# Design review: a minibinder against an Actinomycetes carrier domain-containing protein

A methionine lies at the heart of this site, on a helix that also presents a leucine, an arginine and acidic side chains, with a proline-bearing loop alongside. The target is a carrier domain-containing protein from Actinomycetes, possibly a single domain of it.

Target sequence: MDSSALRTKILDLAIAAGDGSVTAEELAEAGYSLRDVGYSSLSYMRLIDSIENEVGVYLDPEAAIEHYETIDSVTALVLAGGTGTDA

Starting minibinder, 93 residues: NDEIEKLEEYKAKFAKAIEGDDEDESDSLKESEIEEAVKYLFKLFDELFKEADEEQKRILRRLRRILSRAFSGGSFDLAFIYMNLEVALEMLQ

A model of the two together, with the target as the first chain:
């Protein structure tokens, strides 16, 4: 899956994990910053879970929380193979 | 209900302690208060797990791991305990 297709998938998963708390339009207006739209801790946990199930990478929510600030930073983390890249 | 009120109370205490840092003695949490909140969370997670769907069960198992590490660890413990309090509160709503 190329990086553009992956980003679109992660964006879709992030909207779904928000469970109605955020729209694609709102996120785009915030520069795709999950923090700036007020993404909840539960939504973050659901997003991580969804990415692990859909993409098959390992994401540890305790690792470097700044990786989860934007759709682009999450996409970059997933492209790198998640939080356990050399394990 | 009683769980929501208790979680909001703990959340406020931890948030205050996190903002106050170690430099503000009036805002610090005692170890006994931290232990009390952790024990309450473990008990609450067990109850939530009984009615949880598969997604929620995965999240609860992960929260339990984070909580266990945060209680045994260093200064970042409070932030991770706070995250557990937030997720628990959201699951009850």
């Amino acid at each position: 899956m190329d990086s553009s297709a992956l980003r679109t998938k992660i964006l879709d998963l992030a909207i779904a994990a928000g469970d109605g708390s955020v729209t694609a339009e709102e996120l785009a207006e915030a520069g795709y910053s999950l923090r700036d739209v007020g993404y909840s801790s539960l939504s973050y946990m659901r997003l991580i879970d969804s990415i692990e199930n859909e993409v098959g990478v390992y994401l540890d929510p305790e690792a470097a929380i700044e990786h989860y600030e934007t759709i682009d930073s999450v996409t970059a983390l997933v492209l790198a193979g998640g939080t356990g890249t050399d394990a | 209900n009683d769980e929501i009120e208790k979680l909001e109370e703990y959340k406020a205490k931890f948030a205050k302690a996190i903002e106050g840092d170690d430099e503000d003695e009036s805002d610090s949490l005692k170890e006994s208060e931290i232990e009390e909140a952790v024990k309450y969370l473990f008990k609450l997670f067990d109850e939530l797990f009984k009615e949880a769907d598969e997604e929620q069960k995965r999240i609860l198992r992960r929260l339990r791991r984070i909580l266990s590490r945060a209680f045994s660890g260093g200064s970042f413990d409070l932030a991770f305990i706070y995250m557990n309090l937030e997720v628990a509160l959201e699951m009850l709503q």

All structures and shifts in binding here come from computation, not measurement.

At the start, binder helix 3 sets E55, R58, I59 and R62 against target M45, R46, D49 and E52, and reaches the loop at target P61 and E62. Binder helix 4 covers target S40, S41 and L42, and also meets the loop. Each mutant carries one change to the parent, the best design so far. Changed positions are always the binder's.

## 1. I to D at position 66

Changing I to D at position 66 leaves the predicted association with the target about where the parent has it. The isoleucine rests against target P61 and E62, whereas aspartate gives up that packing and sits near the like charge of target D60. The salt bridge from binder R69 to target E62 also goes. New packing by binder F80 and M83 may compensate. The parent stays.

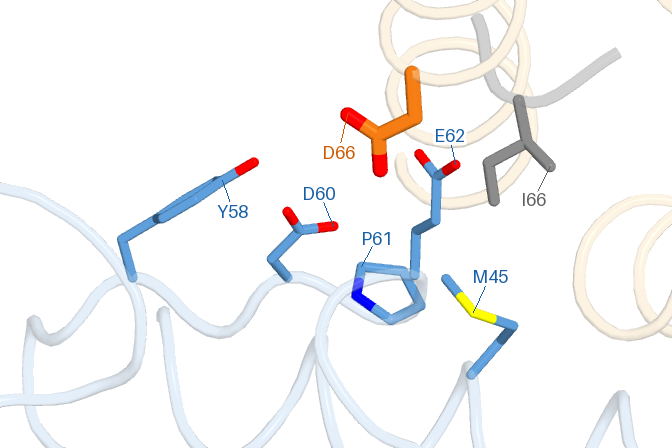
I to D at position 66 near target D60, P61 and E62, with the old side chain gray, the new one orange and target residues blue. Dashes in these pictures mark polar contacts in a single prediction; only those that persist from model to model count as bonds in the text.

## 2. I to P at position 59

Modelled with the target, the mutant with I to P at position 59 appears a far weaker binder than the parent. Isoleucine lies against target M45 and R46, but with proline no reliable bound arrangement emerges. Proline lacks the backbone hydrogen that a helix needs, so it plausibly distorts helix 3 as well as removing packing. The change is dropped.

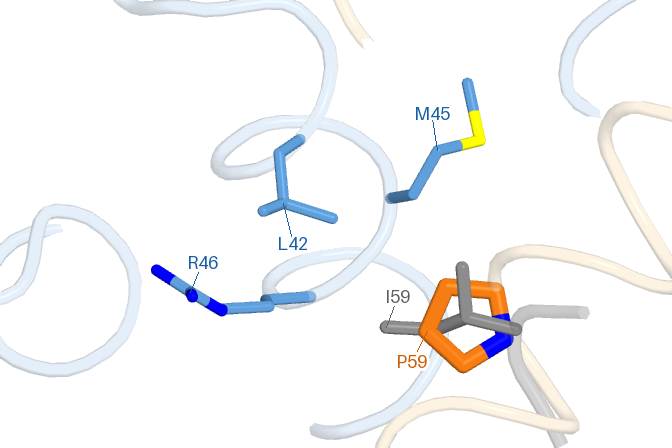
I to P at position 59, with target L42, M45 and R46.

## 3. M to W at position 83

With M to W at position 83, the design is expected to bind worse than the parent. Methionine only grazes target S41, while tryptophan hydrogen-bonds to it and also presses against target M45, P61 and I65. These added contacts do not explain the loss, though fitting a large, rigid ring here may carry a cost. Methionine stays.

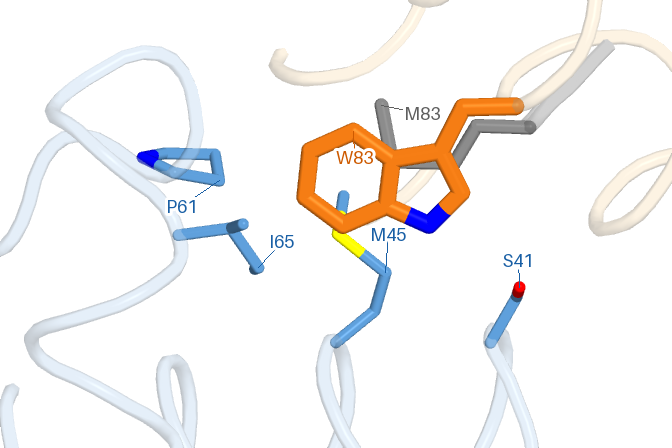
M to W at position 83, with target S41, M45, P61 and I65.

## 4. E to A at position 55

Changing E to A at position 55 makes no clear difference to the computed association. Glutamate forms a salt bridge with target R46 but also lies close to the negative target D49. Alanine removes both interactions and scarcely reaches the target, so the lost attraction and the relieved repulsion may roughly cancel. The parent is kept.

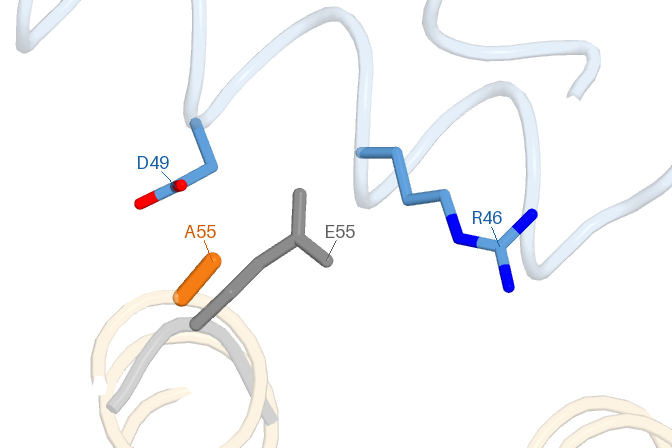
E to A at position 55, with target R46 and D49.

## 5. E to Q at position 55

In the modelled complex, E to Q at position 55 seems to give a stronger binder than the parent. Glutamine gives up the salt bridge, but lies along target R46 and D49 and hydrogen-bonds to target D49 and S50. A neutral amide suits a patch that carries both charges. Since alanine also removes the charge without a gain, the benefit probably depends on these new contacts. This mutant becomes the parent.

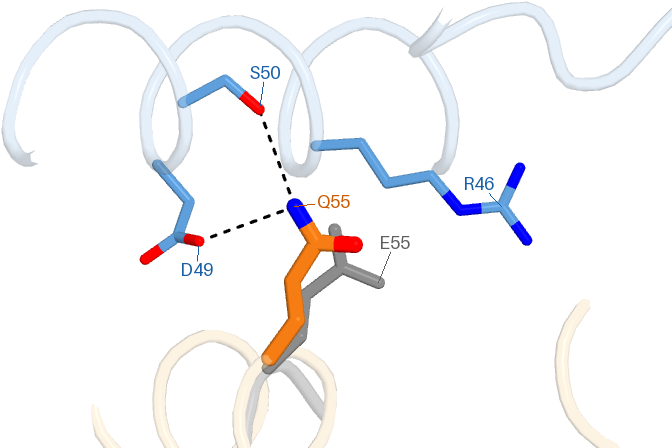
E to Q at position 55, with target R46, D49 and S50.

## 6. M to Y at position 83

The mutant with M to Y at position 83 is predicted to bind worse than the new parent. Where methionine brushes target S41 and I65, tyrosine hydrogen-bonds to the backbone of target S41 and leans on that residue and target M45. Like tryptophan, it adds contact yet fares worse, which suggests that aromatic bulk fits poorly here. The change is discarded.

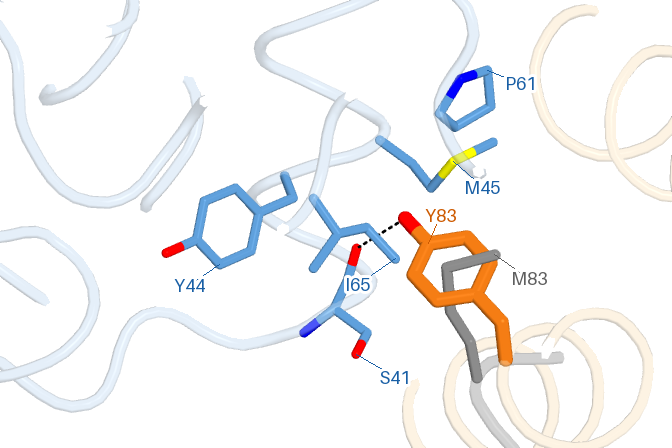
M to Y at position 83, with target S41, M45 and I65.

## 7. I to M at position 59

Changing I to M at position 59 greatly weakens the predicted association. The isoleucine's fit against target M45 and R46 gives way to a complex too uncertain for contacts to be read. Methionine is hydrophobic and comfortable in helices, so those properties alone seem insufficient, and a compact, branched shape may matter. Isoleucine is retained.

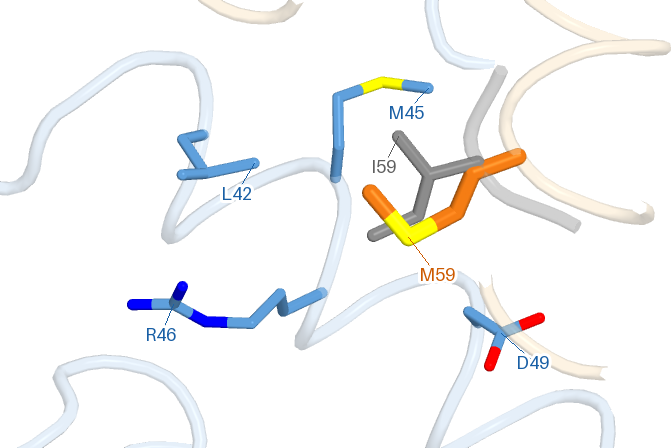
I to M at position 59, with target L42, M45, R46 and D49.

## 8. R to S at position 58

The mutant with R to S at position 58, as modelled, looks a weaker binder than the parent. Arginine both lies against target D49 and forms a salt bridge with it, while serine offers only a hydrogen bond. Losing the positive charge and long reach beside this acid is the likely cost. The parent stands.

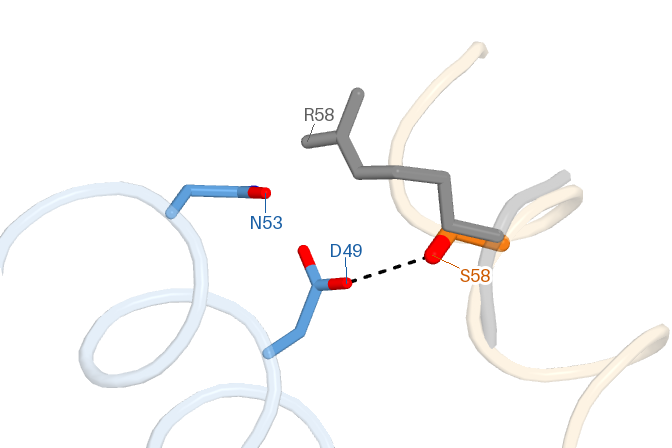
R to S at position 58, with target D49 and N53.

## 9. R to Y at position 62

With R to Y at position 62, predicted binding is far worse than the parent's. Arginine covers target M45 and P61, pairs with target E52 and hydrogen-bonds to the backbone of target L59. Tyrosine keeps the packing and extends it to target I48, but loses the backbone bond and trades the salt bridge for a hydrogen bond. This spot apparently wants a flexible chain with a positive tip more than extra hydrophobic surface. The change is not kept.

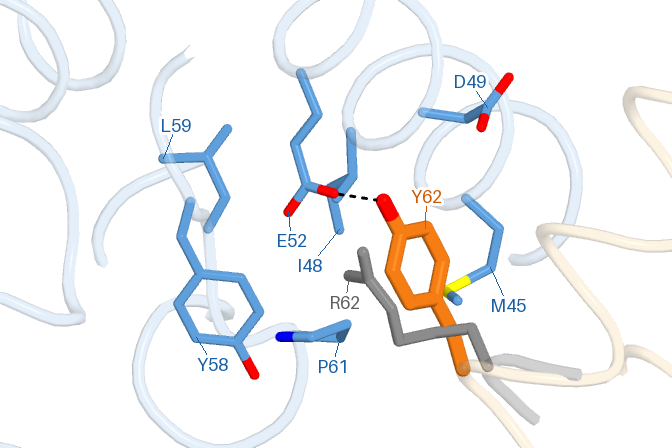
R to Y at position 62, with target M45, I48, E52, L59 and P61.

## 10. V to Y at position 87

Changing V to Y at position 87 sharply weakens the computed association. Valine nestles against target S41 and L42, whereas tyrosine contacts target L42 and M45. Binder E86 also stops packing against target S41, and binder E90 loses its hydrogen bond to target S40. The ring may be too large to let helix 4 sit closely over these serines. Valine stays.

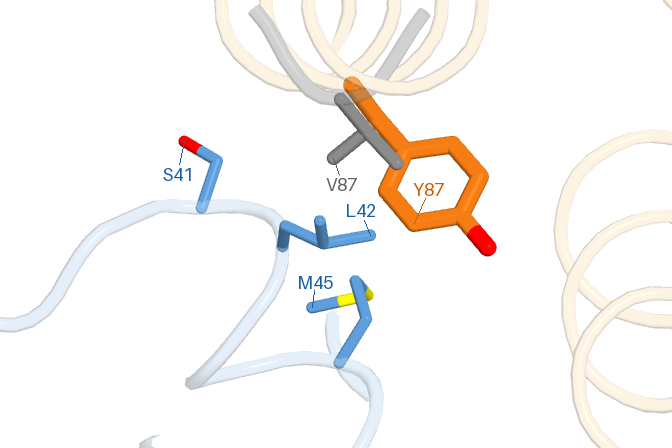
V to Y at position 87, with target S41, L42 and M45.

## 11. E to L at position 90

Modelled on the target, the mutant with E to L at position 90 seems to bind much like the parent. Leucine keeps the contact with target L42 but cannot make glutamate's hydrogen bonds to target S40 and the L42 backbone. Those bonds may add little over bonds to water, or hydrophobic contact may make up for them. The parent is unchanged.

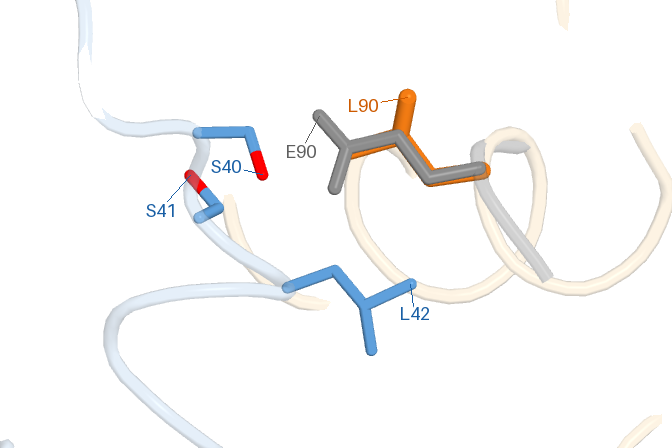
E to L at position 90, with target S40, S41 and L42.

## 12. R to K at position 58

With R to K at position 58, the design is expected to bind about as well as the parent. Lysine loses arginine's packing against target D49 but preserves the salt bridge, while contacts elsewhere come and go. Read alongside the serine mutant, this points to positive charge as the useful feature here. Arginine remains.

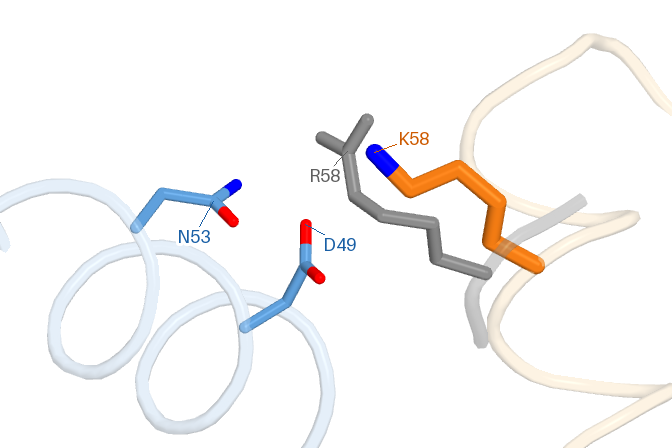
R to K at position 58, with target D49 and N53.

## 13. Q to D at position 56

Changing Q to D at position 56 strengthens the predicted association relative to the parent. Glutamine has no lasting contact with the target, while aspartate forms a salt bridge with target R46. That arginine regains an acidic partner, this time without a close approach to target D49. The new pair probably drives the gain, although other contacts shift too: binder M83 meets target M45, binder R62 leaves it, and binder R69 loses its bridge to target E62. This mutant becomes the parent, carrying Q55 and D56.

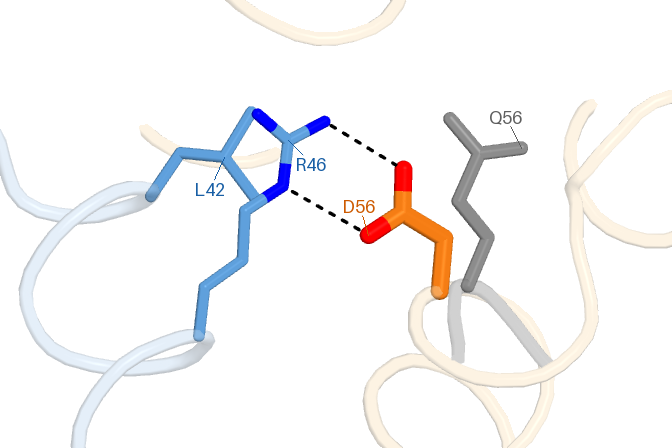
Q to D at position 56, with target L42 and R46.

## 14. I to V at position 59

In the modelled complex, I to V at position 59 gives a binder of seemingly similar strength. The shorter valine still touches target M45 but no longer packs against target R46. Binder R62 also loses its hydrogen bond to the target L59 backbone. Valine shares isoleucine's branching next to the backbone, which may be why it is tolerated where methionine and proline are not. Isoleucine is kept.

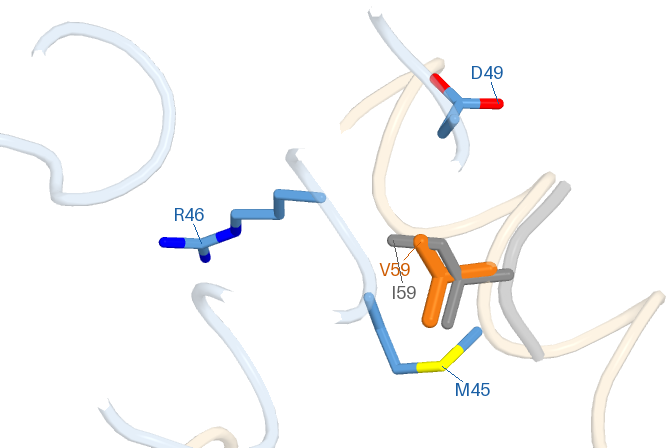
I to V at position 59, with target M45, R46 and D49.

## 15. V to I at position 38

The mutant with V to I at position 38 is predicted to bind about the same as the parent. The position lies on binder helix 2, and neither side chain makes persistent contact with the target, so a conservative change presumably has little to act on. It is not carried forward.

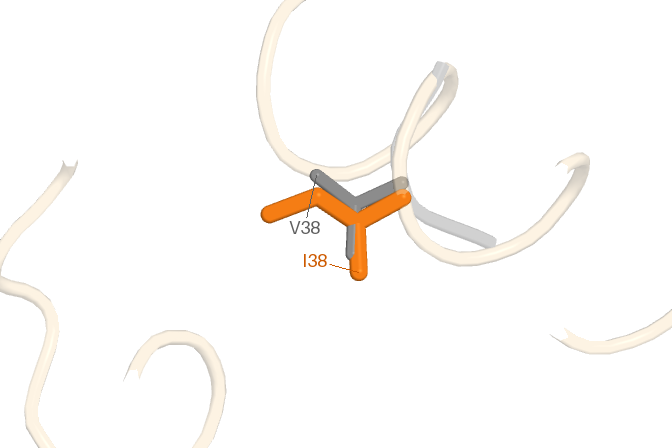
V to I at position 38, with no target residue near enough to draw.

## 16. R to K at position 62

Changing R to K at position 62 makes the computed association stronger than the parent's. Lysine keeps the salt bridge with target E52, the hydrogen bond to the target L59 backbone and the contact with target P61. It also packs against target M45, which this parent's arginine does not. The slimmer chain may fit better between the methionine and proline while supplying the charge that tyrosine lacks. This mutant becomes the parent.

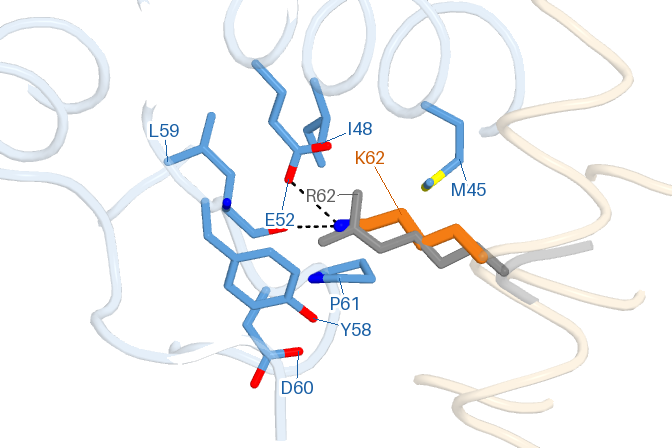
R to K at position 62, with target M45, E52, L59 and P61.

## 17. D to N at position 77

As modelled, the mutant with D to N at position 77 appears to bind about as strongly as the parent. In this binder loop, aspartate sits near the like charge of target E62, whereas asparagine touches that glutamate and hydrogen-bonds to it. Binder I66 meanwhile loses its contact with target E62, which may offset the benefit. The parent is retained.

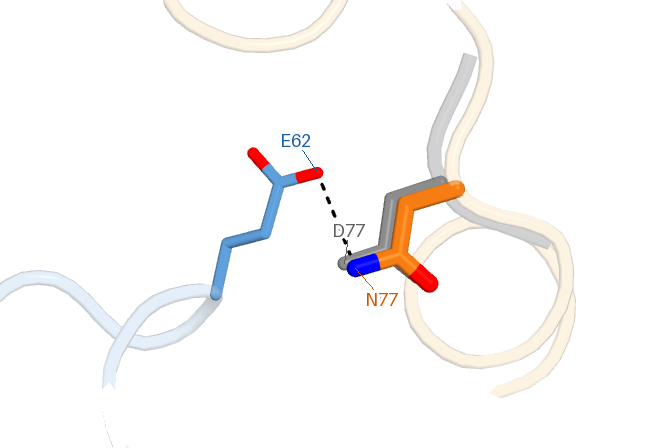
D to N at position 77, with target E62.

## The resulting design

The best design is mutant 16, which combines E to Q at position 55, Q to D at position 56 and R to K at position 62, all on helix 3. It is predicted to bind far better than the starting design, and its interface is modelled with confidence.

Final sequence: NDEIEKLEEYKAKFAKAIEGDDEDESDSLKESEIEEAVKYLFKLFDELFKEADEQDKRILRKLRRILSRAFSGGSFDLAFIYMNLEVALEMLQ

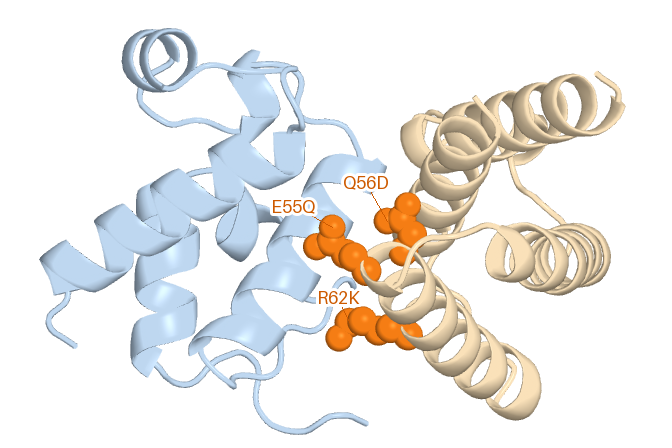
The whole final complex, with the target pale blue, the binder pale orange and side chains that differ from the start as orange spheres.

## What this target wants

Along binder helix 3, the predictions favor a compact, branched hydrophobic residue at position 59, isoleucine or valine, against target M45. Around it they favor side chains matched to the local charges: a neutral amide at 55 between target R46 and D49, an acid at 56 for target R46, and a positive residue at 58 for target D49. Position 62 does best with lysine, which reaches target E52 while lying against target M45 and P61.

On binder helix 4, the predictions favor keeping the small valine at 87 over target S41 and L42, and the flexible methionine at 83. Binder positions 66, 77 and 90 look more forgiving, each on the evidence of a single change.

The changes to avoid are proline or methionine at 59, serine at 58, and large aromatic residues at 62, 83 or 87, where predicted binding falls even when the ring makes new contacts.